The target is an ABM domain-containing protein from Bacteroidota, possibly just one domain of it: MTKKVFAYIWEYIVKEEYMTEFEKVYGPEGDWVQLFRKGKGYFATDLDQDMHSTNRFLTVDYWNTKEDRDNFHKKYSKEFLELDKHCERFTEQERLIGDFDTTMNRYYKM

The starting binder is a nanobody (VHH), numbered sequentially along the chain: EVQLVESGGGLVRAGGSLRLSCAASLRTPLSSFITMGWFRQDPGKEREFVAAIIISYGITSYPDSVKGRFTISKDNARNAVYLQMNNLKPEDTAVYYCAVKDKFSLRPSFYQYWGQGTQVTVSS

This is the structural model for those sequences.
């Protein structure tokens, strides 16, 4: 079974002293995911740590559609910007990798 | 890819006003969210954040040093932003730069594209 979703990917270079807090906030049970879950059409988040540059991370956020993601930003812009400001101290670099149409096969045990 | 052109700089007396403009090219591979900002810099010093606006929603941010005196605004028809600077002080003298980033964020960091700058000089 395959599914088409909208994904966007960010790259982060994290300051060494903030590694633990960054992983907590950006992880699959962290503050960002808790906020995203308020949005219609939020599907999932991956936090990927580079095995060769351990302060380098990618986030992949999945939404059913790009429209759902855009509507989330419209509805929850205040909360988003407050959390974004809090997170400023964690990183040396942040870079948008891109927006993607994603085809995936995900298994759900029912 | 993105080109930014500032205008409106010049010489003004303390207490006066200036309005800066920044025009951005329409051909840009940016995502759904564009934030534009103004920064200023004296020679030999780091750039200082002055104002930001998230274009889609008109949400703005200012540091305390200019809050209440400076206003960033957008022109929906022209992909342009303005910086209205009132009650100018000699310490506002700097080269002012327009910048853009492809992110829904008011933080002053990680701007991707920059203009060439326009000089503002505030005389006593």
């Amino acid at each position: 079974m395959t599914k088409k979703v909208f994904a966007y990917i960010w790259e982060y270079i994290v300051k060494e002293e903030y590694m633990t807090e960054f992983e907590k906030v950006y992880g699959p049970e962290g503050d960002w995911v808790q906020l995203f879950r308020k949005g219609k059409g939020y599907f999932a988040t991956d936090l990927d740590q580079d095995m060769h540059s351990t302060n380098r991370f990618l986030t992949v956020d999945y939404w059913n559609t790009k429209e759902d993601r855009d509507n989330f930003h419209k509805k929850y812009s205040k909360e988003f910007l407050e959390l974004d400001k809090h997170c400023e101290r964690f990183t040396e670099q942040e870079r948008l990798i891109g927006d993607f149409d994603t085809t995936m096969n995900r298994y759900y045990k029912m | 890819e993105v080109q930014l052109v500032e205008s409106g700089g010049g010489l003004v007396r303390a207490g006066g006003s200036l309005r800066l403009s920044c025009a951005a090219s329409l051909r840009t591979p940016l995502s759904s969210f564009i934030t534009m900002g103004w920064f200023r810099q004296d020679p030999g010093k780091e750039r200082e954040f002055v104002a930001a606006i998230i274009i889609s929603y008109g949400i703005t941010s200012y540091p305390d040093s200019v809050k209440g005196r400076f206003t960033i605004s957008k022109d929906n028809a022209r992909n342009a932003v303005y910086l209205q600077m009132n009650n100018l002080k000699p310490e506002d003298t700097a080269v002012y730069y327009c910048a853009v980033k492809d992110k829904f964020s008011l933080r002053p960091s990680f701007y991707q594209y920059w203009g060439q700058g326009t000089q503002v000089t505030v005389s006593s």

Every structure here, and every conclusion about binding, comes from computation rather than measurement.

## Mutant 1

The first replacements are p.Arg107Gly/p.Phe110Leu, both in the binder's CDR3. Arg107 forms salt bridges with target Asp84 and Glu94 and lies along Lys85 and Glu88, while Phe110 rests on the target strand from Glu92 to Glu94.

This form is predicted to perform far worse than the reference, currently the starting design. No reliable pose emerges. Glycine cannot replace the salt bridges, a plausible cause, though leucine may contribute.

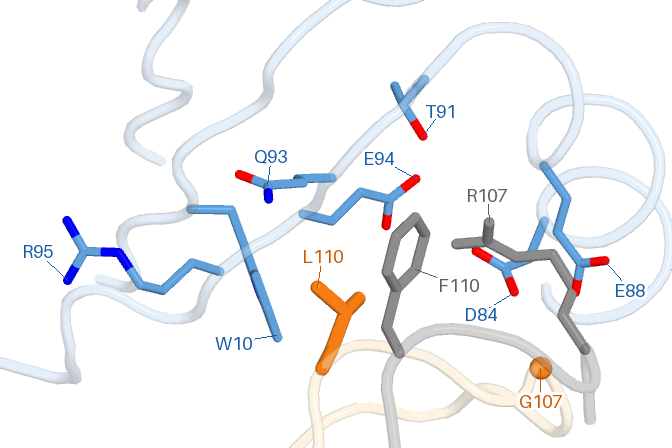
Close-up of p.Arg107Gly/p.Phe110Leu near target Asp84, Glu88 and Glu94, with old side chains gray, new ones orange and target residues blue. The close-ups each come from a single predicted structure, whose polar contacts are dashed; the text follows the consensus of the predictions, so the two can differ.

## Mutant 2

Next is p.Tyr57Leu/p.Phe104Asn/p.Arg107Asn. Tyr57 in CDR2 leans on target His73 and Lys74, Phe104 covers the helical patch of His73, Ser77, Phe80 and Leu81, and Arg107 supplies its salt bridges.

With these replacements, binding is expected to weaken sharply. The complex cannot be modelled with confidence, perhaps because asparagine offers neither a greasy ring at 104 nor a charge at 107.

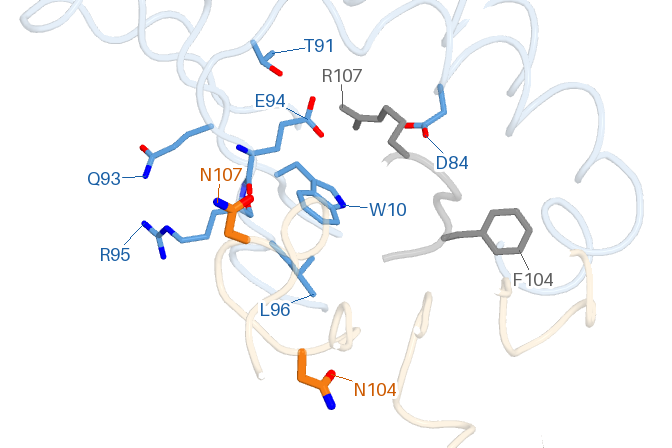
p.Phe104Asn/p.Arg107Asn overlaid on the reference pose, with target Trp10, Asp84 and Glu94.

## Mutant 3

In p.Ser32Lys/p.Asp102Gly, CDR1 gives up a serine that hydrogen-bonds to target Lys66, and CDR3 an aspartate that grazes target Trp10 and Leu96.

The modelled complex binds less tightly than the reference. Gly102 makes a backbone hydrogen bond to target Tyr8 and binder Lys103 reaches target Tyr12, but Lys32 finds no stable partner, and binder Phe33 and Ile54 lose their packing. Lysine may be repelled by target Lys66 and Arg69.

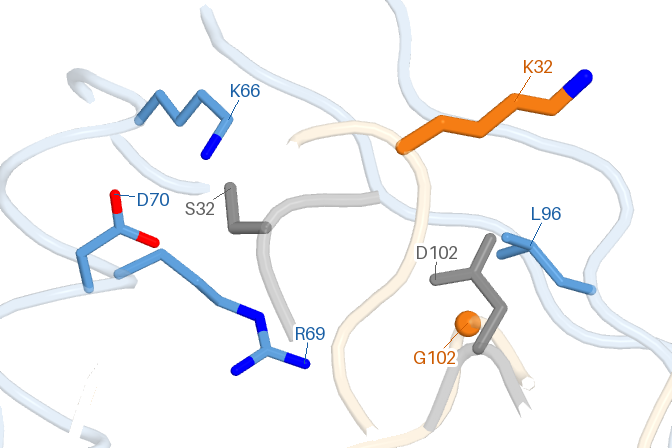
p.Ser32Lys/p.Asp102Gly with target Lys66, Arg69, Asp70 and Leu96.

## Mutant 4

The pair p.Tyr57His/p.Pro108Arg alters the tyrosine lying on target His73 and Lys74 and a CDR3 proline that only brushes target Glu88.

This form is computed to do much worse than the reference, with no dependable pose. Proline restricts the backbone, so removing it could loosen CDR3, but the histidine's share is unknown.

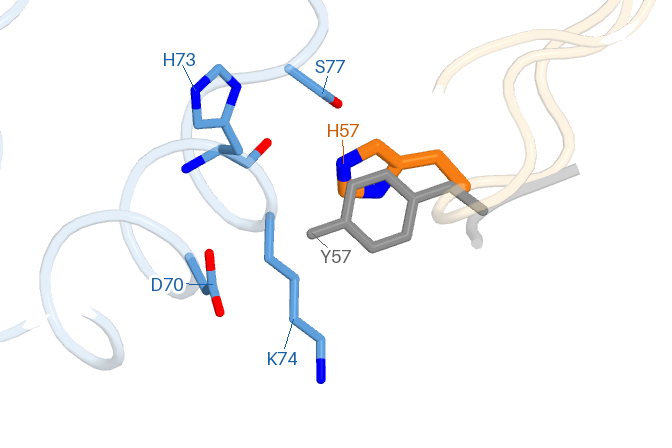
p.Tyr57His overlaid on the reference pose, with target Asp70, His73 and Lys74.

## Mutant 5

Now take p.Ser31Ala/p.Asp102Tyr/p.Ser105Thr. Ser31 skims target Leu96 and Asp99, Asp102 skims Trp10 and Leu96, and Ser105 hydrogen-bonds to Asp84.

Introducing these is predicted to weaken binding. Tyr102 settles on target Leu96 and Thr105 keeps the hydrogen bond, but Ala31 has no lasting contact, and binder Ser32 and Phe33 lose their grip on the target helix. Added bulk in CDR3 may be displacing CDR1.

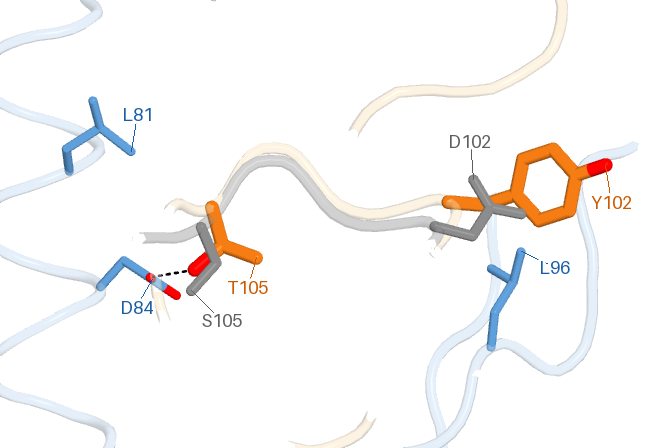
p.Asp102Tyr/p.Ser105Thr with target Leu81, Asp84 and Leu96.

## Mutant 6

The replacements p.Phe104Tyr/p.Arg107Gly/p.Phe110Arg all fall in CDR3. The old residues touch, respectively, the target's Phe80 patch, its acidic Asp84 and Glu94, and its Glu92 strand.

The predicted complex is far weaker than the reference and has no trustworthy pose. An arginine at 110 apparently cannot make up for the other two changes.

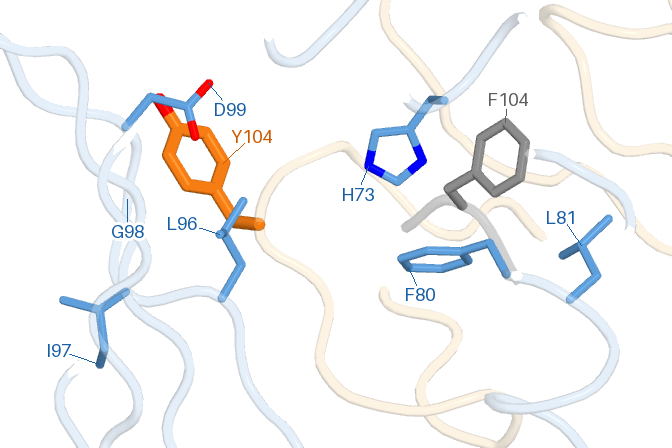
p.Phe104Tyr overlaid on the reference pose, with target His73, Phe80 and Leu81.

## Mutant 7

With p.Lys103Trp/p.Phe104His, two CDR3 neighbours change. Lys103 lies against target Trp10 and pairs with Glu94, while Phe104 covers Phe80 and Leu81.

This form is expected to perform far below the reference, and its placement is uncertain. Tryptophan forfeits a salt bridge and histidine makes a hydrophobic contact more polar, so either could be responsible.

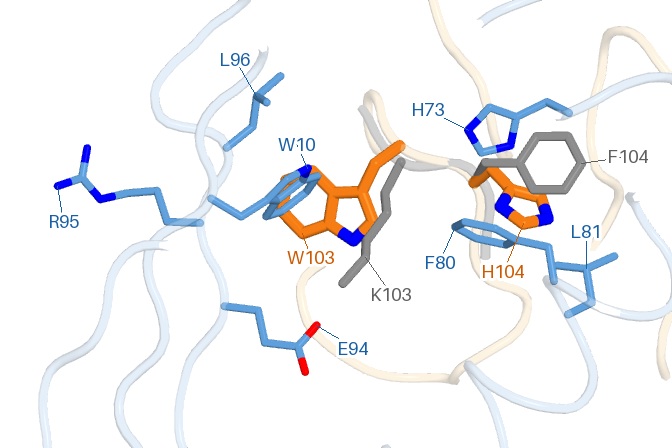
p.Lys103Trp/p.Phe104His overlaid on the reference pose, with target Trp10, Phe80, Leu81 and Glu94.

## Mutant 8

All three CDRs change in p.Ser31Arg/p.Ile59Ser/p.Phe110Pro. Ser31 sits lightly by target Leu96 and Asp99, Ile59 presses on Leu81, and Phe110 lies along Glu92 to Glu94.

Binding is predicted to drop steeply, and no convincing pose is found. Serine would remove hydrophobic cover from target Leu81, and proline could distort CDR3.

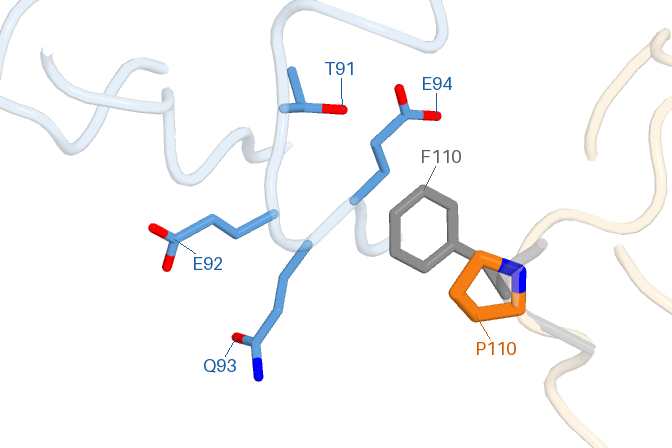
p.Phe110Pro with target Thr91, Glu92, Gln93 and Glu94.

## Mutant 9

The pair p.Phe104Tyr/p.Phe110Ser changes one ring on the target's Phe80 patch and another on its Glu92 strand.

The complex is computed to bind far less tightly than the reference, without a reliable pose. Both mutants containing Tyr104 fare badly, so its hydroxyl may fit poorly, although neither tests it alone.

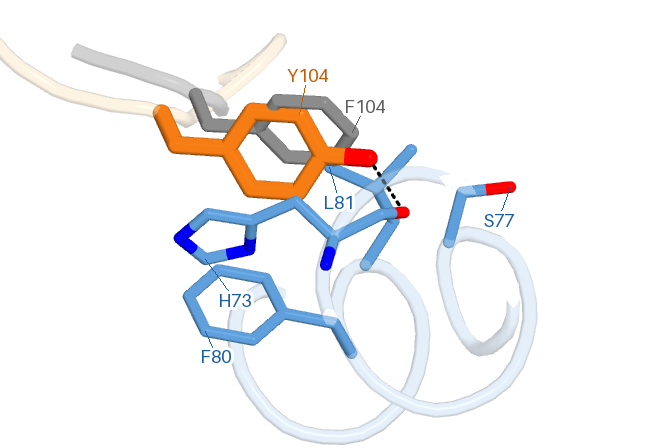
p.Phe104Tyr with target His73, Ser77, Phe80 and Leu81.

## Mutant 10

In p.Ser31Ala/p.Phe110Lys, the serine has only glancing contact with target Leu96 and Asp99, and the phenylalanine rests on target Glu92, Gln93 and Glu94.

This form is predicted to outperform the reference, and it becomes the new one. Lys110 forms a salt bridge with target Glu88, hydrogen-bonds to the Thr91 backbone and lies along Glu92 and Glu94. Ala31 just brushes Leu96. Binder Ser32 also gains a hydrogen bond to target Arg69, and binder Lys103 a salt bridge to target Asp84. A flexible cation probably suits this acidic surface better than a ring, though alanine may share the credit.

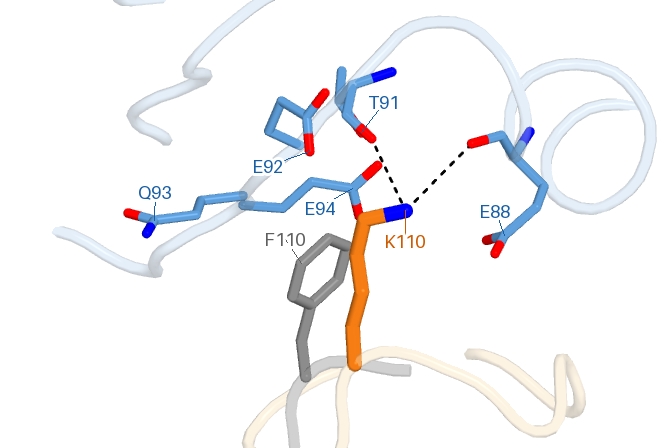
p.Phe110Lys with target Glu88, Thr91, Glu92 and Glu94.

## Mutant 11

On this background comes p.Arg107Gly/p.Lys110Phe. Arg107 now pairs with target Asp84, Glu88 and Glu94, and Lys110 with Glu88.

With these replacements, modelled binding weakens greatly. Gly107 hardly reaches target Glu88, and Phe110 returns to the strand. Binder Lys103 and Ser105 pick up Glu88, but CDR1 loses contacts with target Arg69 and Asp99. Stripping two positive charges from an acidic surface is the likely cost.

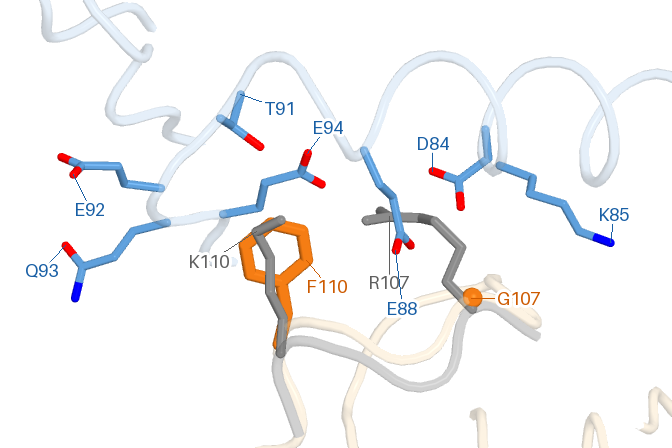
p.Arg107Gly/p.Lys110Phe with target Asp84, Lys85, Glu88 and Glu94.

## Mutant 12

Next, p.Phe104Val/p.Ser109Lys replaces the ring on the target's Phe80 patch and a serine that hydrogen-bonds to target Glu88.

The complex is expected to be much weaker than the reference, and no pose is well supported. Valine is hydrophobic but probably too short to span the patch, and Lys109 may crowd an already cationic loop.

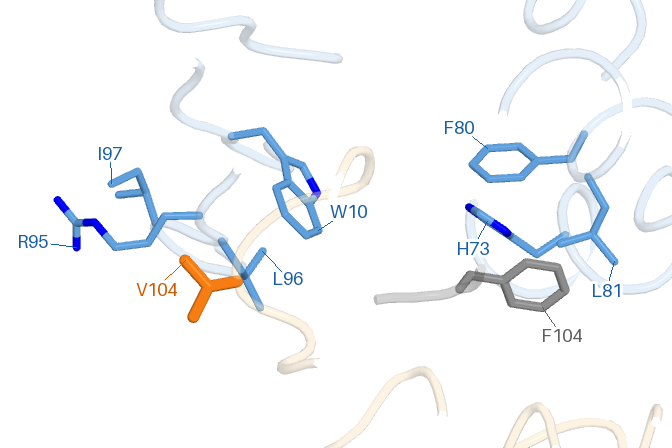
p.Phe104Val overlaid on the reference pose, with target His73, Phe80 and Leu81.

## Mutant 13

For p.Ser32Ile/p.Tyr57Arg, Ser32 starts out hydrogen-bonded to target Arg69 and Asp99. Tyr57 lies on target His73 and Lys74 and bonds to the Asp70 backbone.

This form is predicted to do far worse than the reference, with no credible pose. Isoleucine cannot make the hydroxyl's bonds, and arginine would bring like charge near target Lys74. Both are plausible costs.

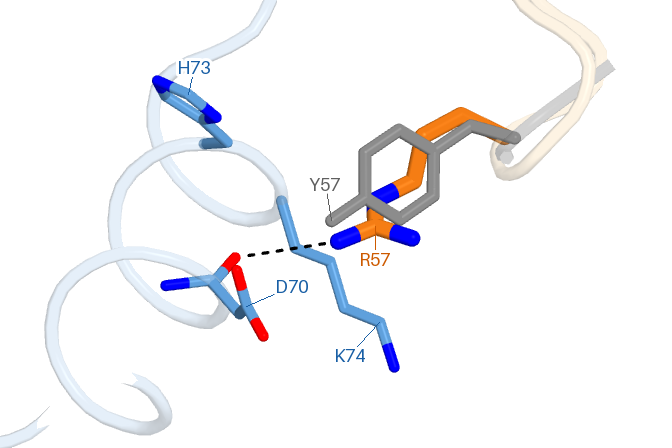
p.Tyr57Arg with target Asp70, His73 and Lys74.

## Mutant 14

The set p.Ala31Gly/p.Phe33Glu/p.Tyr57Ala spans CDR1 and CDR2. Ala31 grazes target Leu96, Phe33 sits against Tyr8, Arg69 and His73, and Tyr57 touches Asp70, His73 and Lys74.

Introducing these is predicted to improve binding, so all three are carried into the reference. Glu33 lies against target His73 and hydrogen-bonds to it, despite the like charge of nearby Asp70. Gly31 skims Leu96 and Asp99, and Ala57 skims Lys74. Shedding two rings may let the loops settle against this polar helix, but the contacts alone do not explain the gain.

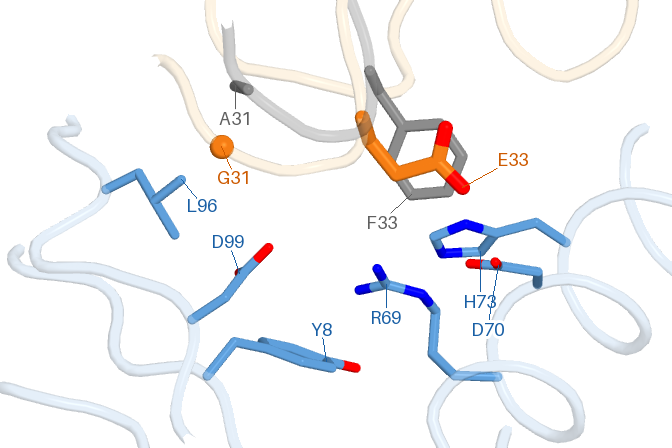
p.Ala31Gly/p.Phe33Glu with target Arg69, Asp70, His73 and Leu96.

## Mutant 15

In p.Phe104Ser/p.Ser109Tyr, Phe104 again starts on the target's Phe80 patch, with Ser109 bonded to target Glu88.

The modelled complex binds far less tightly than the reference and cannot be placed reliably. Serine would leave the hydrophobic patch largely uncovered, and Tyr109 may be too bulky.

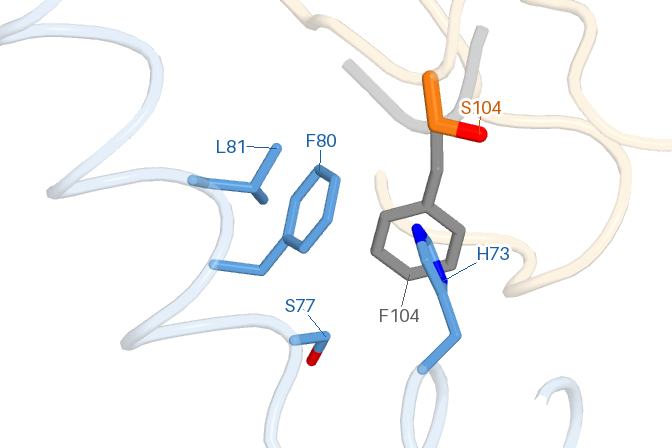
p.Phe104Ser with target His73, Ser77, Phe80 and Leu81.

## Mutant 16

The pair p.Glu33Gln/p.Ala57Gly changes the glutamate bonded to target His73 near Asp70, and the alanine at the edge of target Lys74.

This form is computed to perform much worse than the reference. Gln33 lies on target Arg69 and His73 and hydrogen-bonds to Asp70, while Gly57 has no consistent contact. These contacts hardly explain so large a drop. The negative charge may help near target Arg69, or glycine may make CDR2 too flexible.

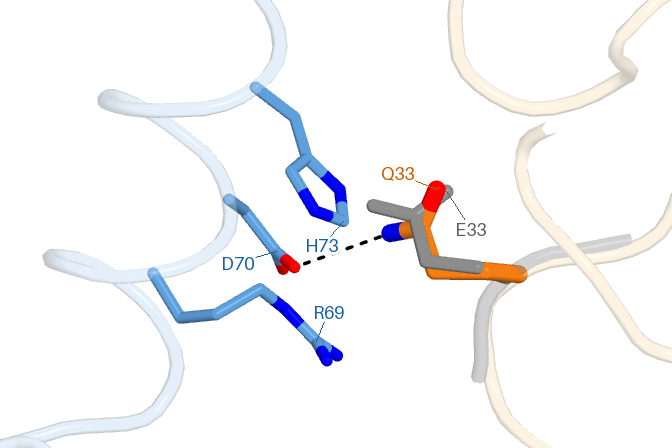
p.Glu33Gln with target Arg69, Asp70 and His73.

## Mutant 17

In p.Ser56Arg/p.Lys103Phe, Ser56 of CDR2 only brushes target Lys74, whereas Lys103 rests on target Trp10 and pairs with Asp84 and Glu94.

Binding is expected to weaken markedly. Arg56 hydrogen-bonds to target Asn71, Phe103 lies on Trp10 and Leu96, and CDR1 gains contacts. However, both salt bridges at 103 disappear, as does the bond from binder Ser105 to target Asp84. Extra packing seems a poor substitute for that polar network.

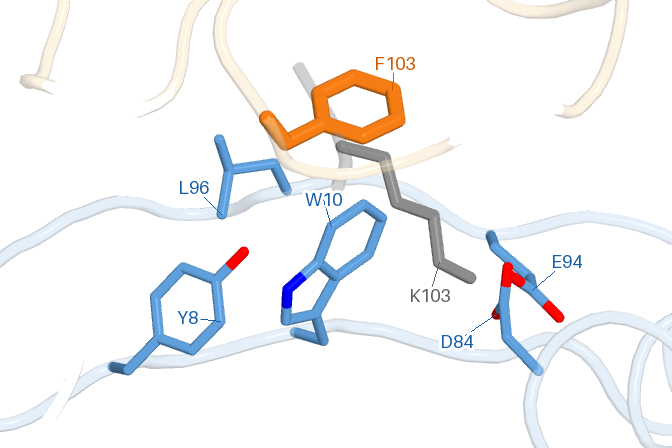
p.Lys103Phe with target Trp10, Asp84, Glu94 and Leu96.

## Mutant 18

Two charges change in p.Asp102Asn/p.Lys110Asn. Asp102 lies on target Leu96, and Lys110 now bonds to target Thr91 and pairs with Glu94.

The complex is predicted to bind about as tightly as the reference, which is retained. Asn102 keeps the Leu96 contact, while Asn110 scarcely reaches Glu94. The charge at 110 may therefore be dispensable here, unless neutralising Asp102 offsets its loss.

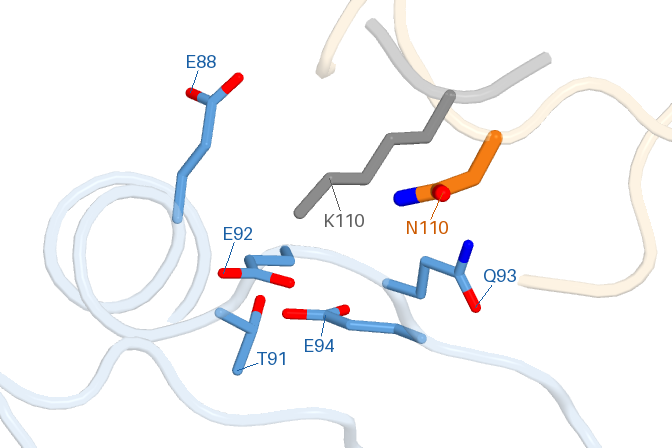
p.Lys110Asn with target Glu88, Thr91 and Glu94.

## Mutant 19

In p.Ser56Leu/p.Lys110Arg, the serine sits lightly by target Lys74, and the lysine engages target Thr91 and Glu94.

This form is predicted to perform worse than the reference, which stays. Leu56 lies on target Asp70 and Lys74, and Arg110 bonds to Thr91 and pairs with Glu88 and Glu94. Binder Glu33 and Arg107 also gain salt bridges. The contacts do not explain the decline, though covering charged residues with leucine may carry a desolvation cost.

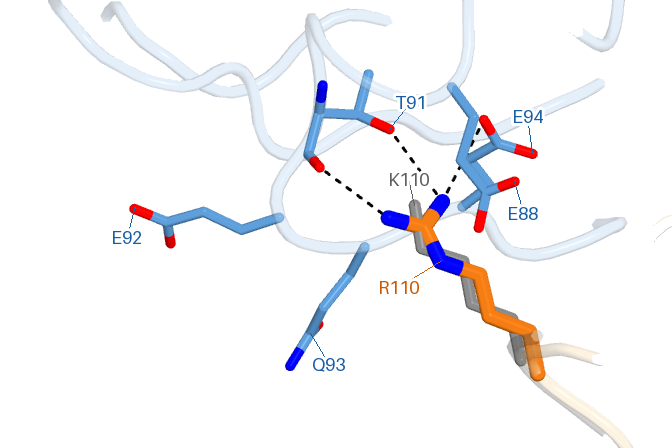
p.Lys110Arg with target Glu88, Thr91 and Glu94.

## The resulting design and what the target favors

The best design is mutant 14, carrying p.Ser31Gly/p.Phe33Glu/p.Tyr57Ala/p.Phe110Lys relative to the start. It has a confidently modelled interface and is predicted to bind far better than the starting nanobody.

Its sequence is: EVQLVESGGGLVRAGGSLRLSCAASLRTPLGSEITMGWFRQDPGKEREFVAAIIISAGITSYPDSVKGRFTISKDNARNAVYLQMNNLKPEDTAVYYCAVKDKFSLRPSKYQYWGQGTQVTVSS

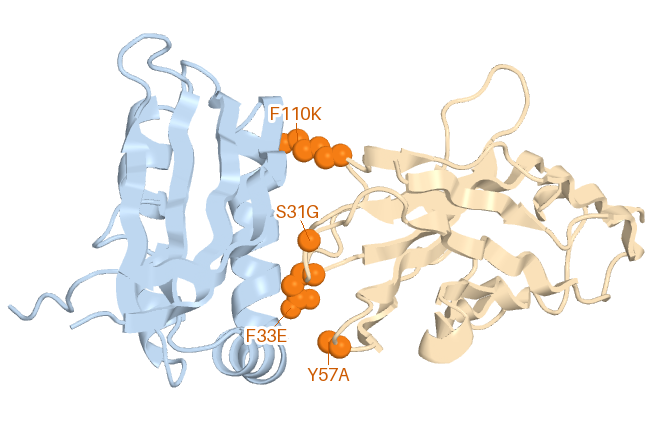
The final complex, with the target pale blue, the binder pale orange and side chains that differ from the start as orange spheres.

No replacement is tested alone, so these preferences are inferences. The predictions favor a hydrophobic core on the target helix, with binder Phe104 over His73, Ser77, Phe80 and Leu81, and binder Ile54, Ile59 and Leu106 around target Leu81. Every mutant that replaces Phe104, even with tyrosine, loses its reliable pose.

Beside that core, at target Asp84, Glu88 and Glu94, the predictions favor cations and hydrogen-bond donors: binder Lys103 and Arg107, supported by Ser105 and Ser109. Position 110 looks more forgiving, with lysine or asparagine both workable.

Around target Lys66 to Lys74, the predictions favor binder Ser32 for hydrogen bonds, Glu33 against His73, and small residues at 31, 56 and 57, with alanine rather than glycine at 57. They argue against bulk at 32 or 56, against removing the charges at 103 and 107, and against assuming that a design with more contacts will be predicted to bind more tightly.